Q: The target is an EfeO-type cupredoxin-like domain-containing protein from unclassified Candidatus Rokubacteria.

Target sequence: MSMRRFWLALALVVGVSTSGTAGEVTLTVVNVVTPQDVKIWEPTSLFAKKGDSVMLKLINRHQDEHGYEVAAFGVKEVVEGGKSKDVKFTADKAGIFPIKCHLHPAHVVGQLVVLE

Starting minibinder: QTLRERDIEEIEKALNKAIETLRAGEFSEGTINTFRMNFELGLEYLEKNGQKKLFRKFSKAYKELFEN

Folding the sequences together gives this model.
Amino acid sequence: MSMRRFWLALALVVGVSTSGTAGEVTLTVVNVVTPQDVKIWEPTSLFAKKGDSVMLKLINRHQDEHGYEVAAFGVKEVVEGGKSKDVKFTADKAGIFPIKCHLHPAHVVGQLVVLE
Amino acid sequence: QTLRERDIEEIEKALNKAIETLRAGEFSEGTINTFRMNFELGLEYLEKNGQKKLFRKFSKAYKELFEN
């Protein structure tokens, strides 16, 4: 039973934080294997506002290493099986930018959506 | 220049995928929070760009997924 989901439903406070500064935002993604044996970083799309300082937490729950590349912002990481990595970047331009696994080109790609 | 048909389509696709993914799986608190933040920003964009039908659709989904 997740009492934390109950508190997340009260995260109307998240709306309050949008009135704050161009803040540090934490985005957490996890590499999983789907029932169709597709290795995928979830969420496949990430959203940020222009000017956000992003802390990107990459959690690899798979046994193999996987890549995470957001070339538009100089992010290119390899995360070993069962390990995690934290990466910082600034979302300093608006647009929709590819996210790739540069180690395994057949893996599902995603996108970073940076809003004005 | 603030609204592009392609951008709206990509946001809709991303939010639909997020709904499907969240309904099909279990994730850590940090990952769920990332999905929630993505949804909130997508909703804000849709509202600001006059996408009333999509905004209402995804607002309903948001409540079902994140407000209990």

All structures here are computed models, and the binding outcomes are predicted from them rather than measured.

What happens with I32F and N38Q together, in the binder's second helix?

A: Predicted affinity decreases. Binder I32 has no steady target contact, while N38 hydrogen-bonds to the backbone of target S45 and F47 and rests against L46 and F47. The variant cannot be placed reliably, and this pair alone cannot show which substitution is responsible. The starting design remains the template, the best design so far.

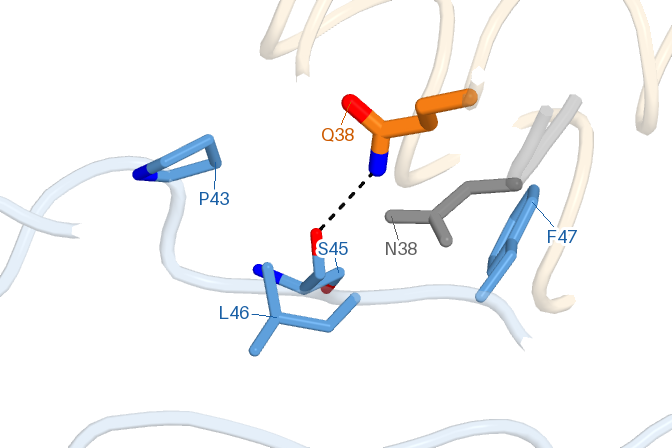
N38Q is shown with the old side chain in gray, the new one in orange, and target P43, S45, L46 and F47 in blue. The close-ups each come from a single predicted structure, whose polar contacts are dashed; only those that persist from model to model count as bonds in the text.

Q: What about F27M, in the loop before that helix?

A: The predicted effect is negative. The binder's F27 ring lies against target E42, and with methionine the binding position becomes uncertain. A flexible chain may be a poor replacement for that flat, rigid surface.

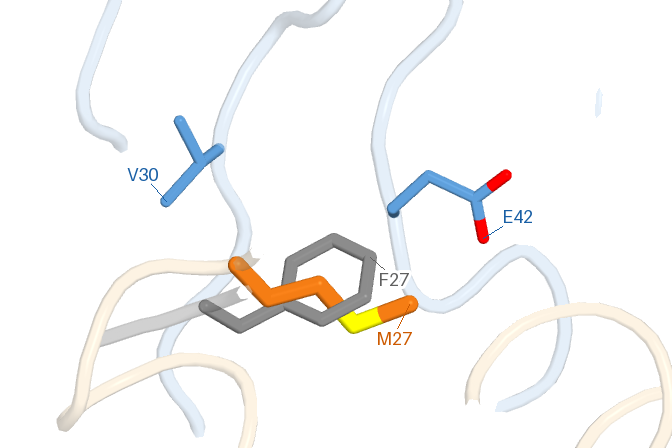
F27M is shown beside target V30 and E42.

Q: How does G42L in the second helix fare?

A: It is predicted to be severely damaging. Binder G42 only grazes target F47, and the leucine variant has no dependable placement. Glycine has no side chain, so it probably allows a close approach that leucine obstructs.

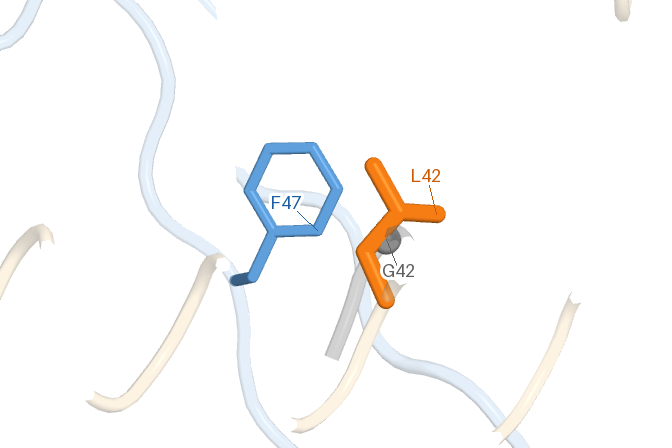
The G42L variant is overlaid on the template's pose, beside target F47.

Q: And A14T in the first helix with T34S in the second?

A: Predicted affinity decreases sharply. Binder A14 sits against target F47, while binder T34 touches target L27 and P43 and hydrogen-bonds to the T28 backbone. No convincing complex emerges for the variant. Added bulk at 14 or the lost methyl group at 34 could be responsible.

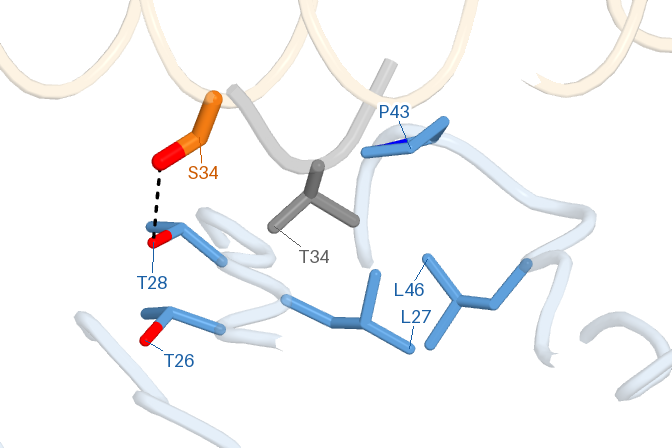
T34S is shown among target L27, T28, P43 and L46.

Q: What do T31H in the second helix and F66K in the third do?

A: Together they are predicted to impair binding. Binder T31 skims target T28, V30, E42 and P43, whereas binder F66 has no lasting target contact. The variant's placement is uncertain. Histidine might crowd the interface, or lysine might disturb the binder's own packing.

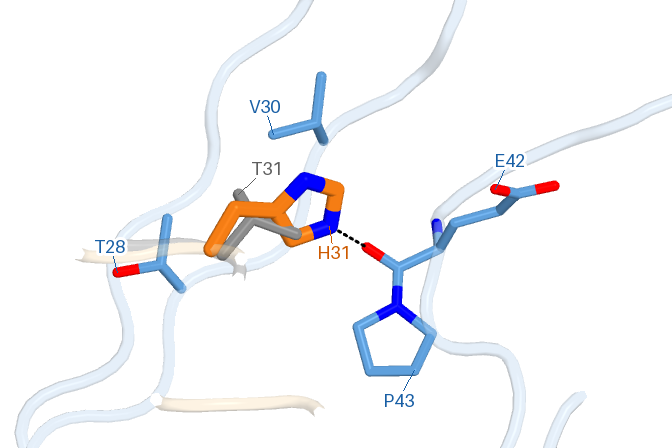
T31H is shown near target T28, V30, E42 and P43.

Q: What follows from E40K and E44D, both in the second helix?

A: The modelled interface deteriorates. Binder E40 brushes target A11, and binder E44 forms a salt bridge with target K49. In the variant the binder shifts, and neither new residue holds a steady contact. Aspartate keeps the charge but may be too short for the bridge, although the charge reversal at 40 could also matter.

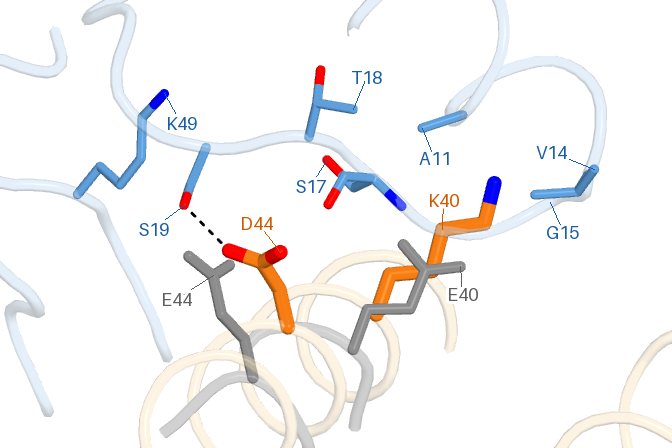
E44D and E40K are shown with nearby target residues, including A11 and K49.

Q: What does I32F do on its own?

A: Predicted affinity increases greatly, and this variant becomes the template. Neither isoleucine nor phenylalanine touches the target consistently here, so the contacts do not explain the gain. The comparison does point to N38Q as the liability in the earlier pair, in that sequence background.

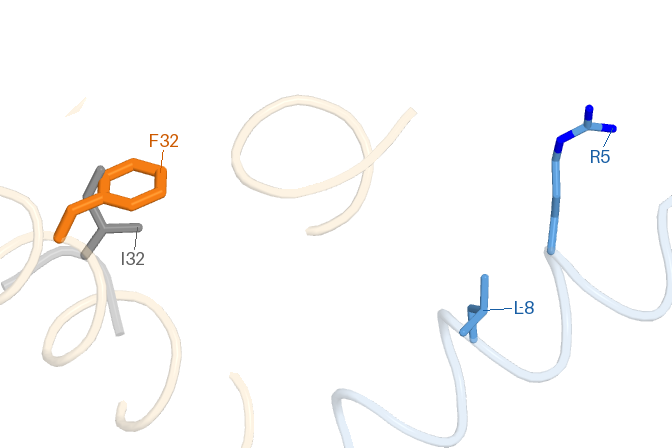
I32F is shown with target R5 and L8.

Q: With F32 in place, what is the effect of A14K in the first helix?

A: The predicted effect is strongly negative. Binder A14 sets its methyl group against target F47, while the lysine variant finds no reliable arrangement. That hydrophobic spot probably has little room for a long, charged side chain.

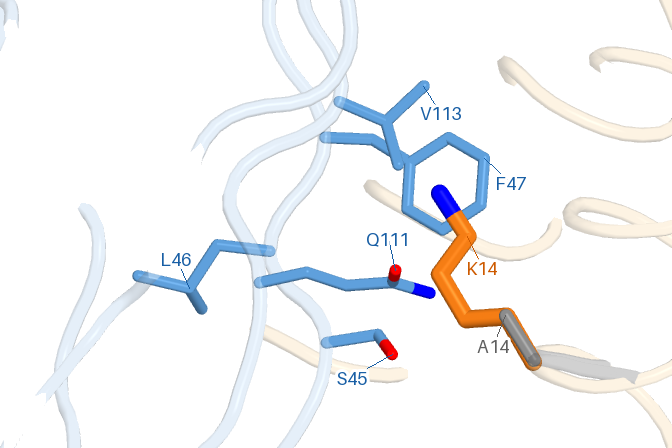
The A14K variant is overlaid on the template's pose, near target S45, F47, Q111 and V113.

Q: How about E10L, a turn earlier in that helix?

A: Predicted affinity decreases. Both side chains lean on target I96, but the binder moves. Its S28, T31 and M37 gain contacts with target V30, P43 and V25, respectively, while its F27 leaves target V30 and E42. Leucine looks a natural partner for isoleucine, yet the wider rearrangement may outweigh any local benefit.

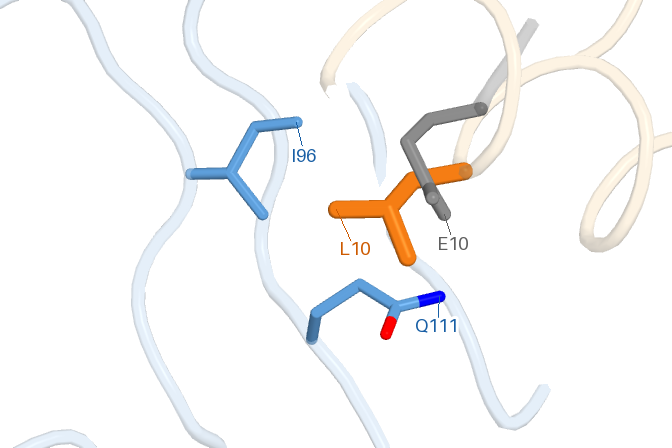
E10L is shown beside target I96 and Q111.

Q: And L41E in the second helix?

A: This substitution is predicted to impair binding severely. Binder L41 nestles against target F47, A48 and K49, and with glutamate no trustworthy complex is modelled. Burying a charge beside the aromatic ring probably costs more than attraction to the lysine could repay.

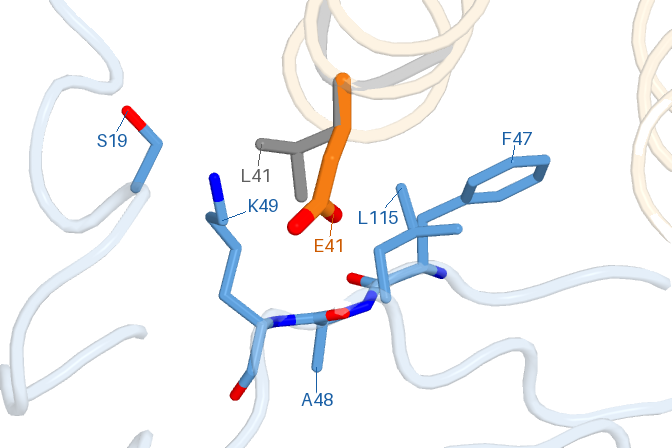
The L41E variant is overlaid on the template's pose, near target F47, A48, K49 and L115.

Q: What does M37Y, also in the second helix, do?

A: The modelled interface improves, and Y37 joins the template. Methionine only brushes target T26 and L27, whereas tyrosine lies against target V25 and L27 and hydrogen-bonds to D52. A ring tipped with a hydroxyl seems to suit this hydrophobic patch with an acidic edge. The binder also shifts: its R6, I11 and S28 meet target I96, L115 and V30, respectively, while its T21 and F27 leave target E42, and F27 also leaves target V30.

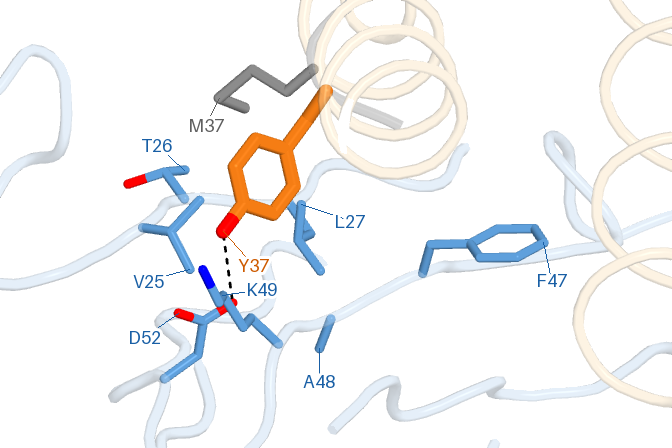
M37Y is shown among target V25, T26, L27 and D52.

Q: How does N38Q, next door, behave in this template?

A: It is predicted to be advantageous and is carried forward. Asparagine hydrogen-bonds to the backbone of target S45 and F47; glutamine keeps the S45 bond and the packing against F47. Losing a bond does not explain a gain, but the longer side chain may suit the position the binder adopts with Y37. The same substitution is unfavorable alongside M37, so its value depends on its neighbors.

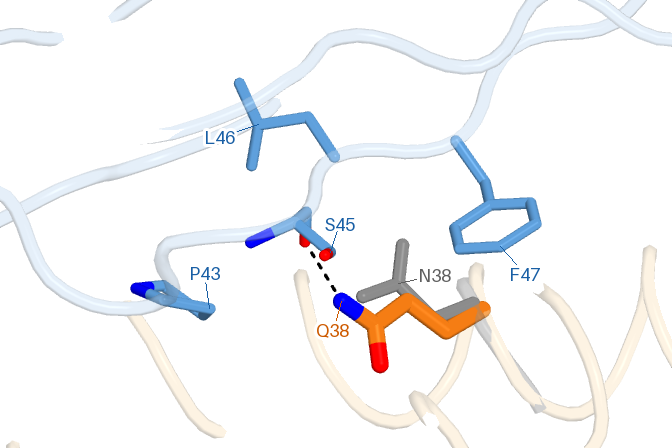
N38Q is shown beside target P43, S45, L46 and F47.

Q: What about D7I in the first helix with Y45W in the second?

A: Predicted affinity increases, and both enter the template. Binder positions 7 and 45 touch target L115 before and after, and I7 also reaches target I96. As the binder resettles, its L3 meets target I96, and its E10 trades a hydrogen bond to target Q111 for packing against Q111 and V113. Better hydrophobic coverage is a plausible reason, though neither substitution can be credited alone.

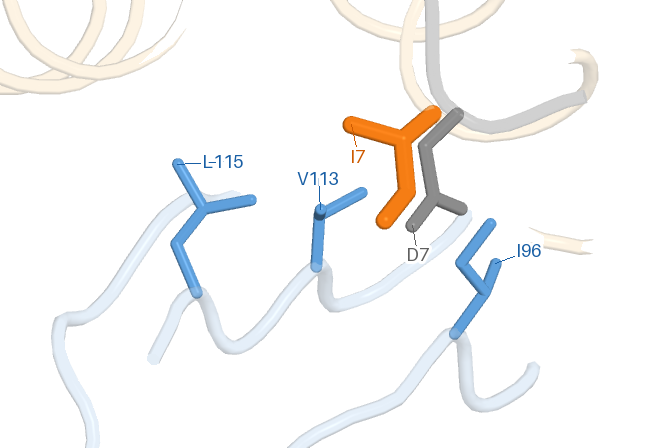
D7I is shown near target I96, V113 and L115.

Q: What happens with Q38M in the second helix?

A: It is predicted to be tolerated, with essentially no change, so the template keeps Q38. Methionine gives up the backbone bond to target S45 but touches P43 and L46 as well as F47. Binder L15 and T34 gain contacts with target F47 and L27, respectively, while binder I7 loses target L115. Extra packing may offset the missing bond.

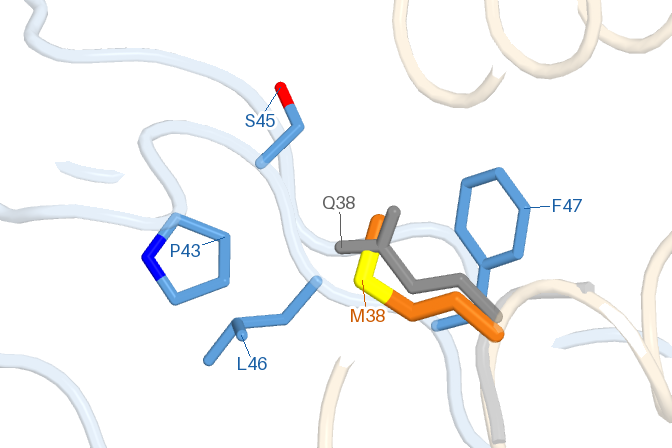
Q38M is shown with target P43, S45, L46 and F47.

Q: And A14L in the first helix with Y37F in the second?

A: The modelled interface deteriorates markedly. Binder L14 spreads beyond target F47 onto S45 and L46, and binder F37 keeps target V25 and L27 but cannot hydrogen-bond to D52. The binder shifts, gaining contacts through T34 and Q38, while its I7 leaves target L115 and its E26 leaves target D37 and a salt bridge with K39. The missing hydroxyl, crowding at 14, or both could be responsible; every variant that enlarges A14 fares much worse.

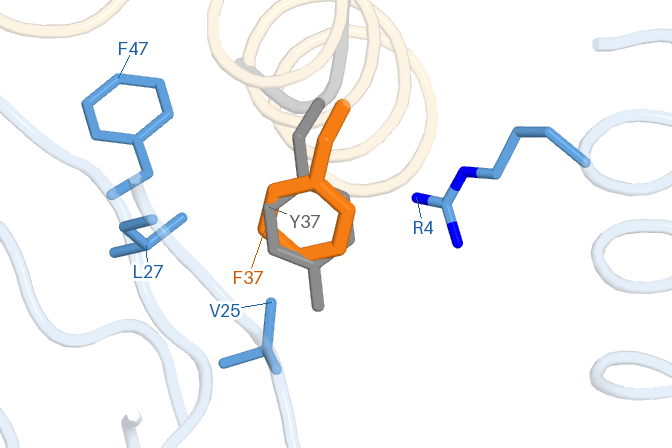
Y37F is shown near target V25, L27 and F47, with the old binder overlaid on the new pose.

Q: What comes of E26L in the loop with F35A in the second helix?

A: The pair is predicted to be damaging. Binder E26 bridges to target K39, though it lies near the like-charged D37, and binder F35 covers target E42 and P43. Neither replacement keeps a steady contact. Binder E29 also loses its salt bridge to target R61, and binder I7 its contact with target L115. These losses presumably outweigh any relief of charge repulsion.

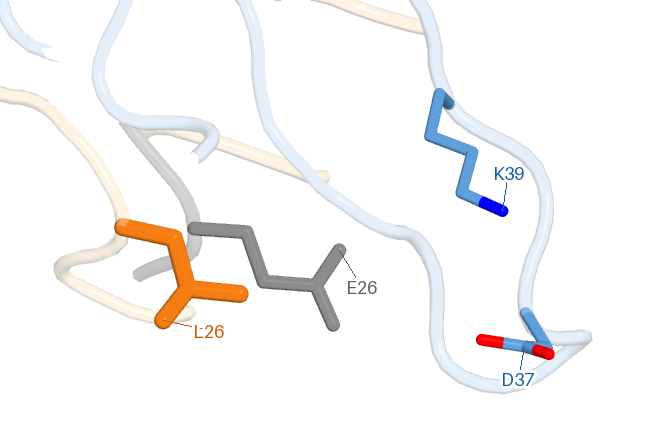
E26L is shown beside target D37 and K39.

Q: How does S28D in the same loop fare?

A: The predicted effect is neutral, and the template is unchanged. Serine grazes target V30, while aspartate rests against it and forms a salt bridge with target R61. However, the binder shifts, and its E29 and E26 lose their bridges to target R61 and K39. Binder E26 instead bonds to K39 through its backbone and moves away from target D37, and binder T34 meets target L27. The gains and losses appear to cancel.

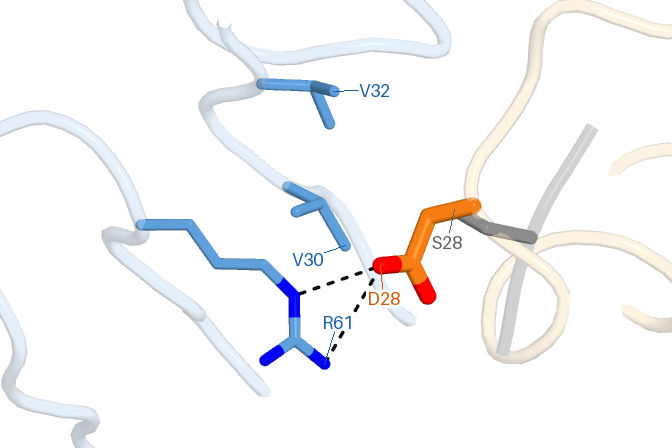
S28D is shown near target V30, V32 and R61.

Q: Which design is best overall?

A: It is the template carrying D7I, I32F, M37Y, N38Q and Y45W. Its predicted binding is far better than the starting design's, and its interface is modelled with confidence. In this complex, binder F32, N33 and R36 all lie against target W7.

Final sequence: QTLRERIIEEIEKALNKAIETLRAGEFSEGTFNTFRYQFELGLEWLEKNGQKKLFRKFSKAYKELFEN

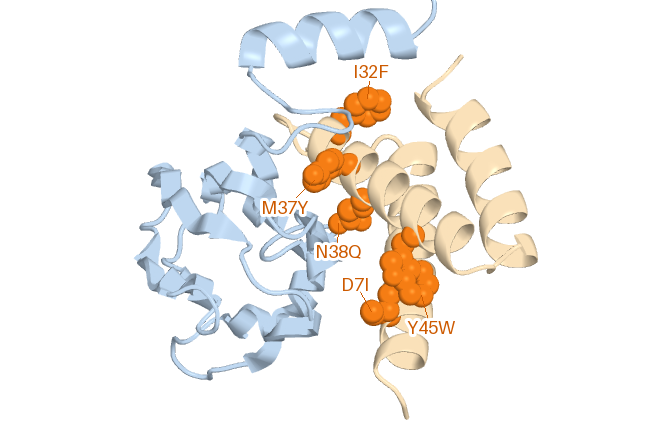
The whole final complex is shown with the target in pale blue, the binder in pale orange, and side chains that differ from the start as orange spheres.

Q: What does this target want from a binder?

A: The predictions favor close hydrophobic packing around target F47, with small residues at binder positions 14 and 42 and leucine at 41. They also favor covering target I96 and L115 with the binder's I7 and W45, assessed only as a pair, and phenylalanine at binder position 32, although the reason for its large benefit is uncertain.

Among polar contacts, they favor tyrosine at binder position 37, which spans target V25 and L27 and reaches D52. With that tyrosine present, position 38 can use either glutamine's bond to the target backbone or methionine's packing. Binder E10 is preferred to leucine, and binder E26, T34, F35 and E44 seem worth keeping, though the evidence for those comes from paired substitutions.

The predictions argue against bulk at binder positions 14 and 42, a negative charge at 41, and judging a substitution only by its own new contacts, since the binder may shift and give up others.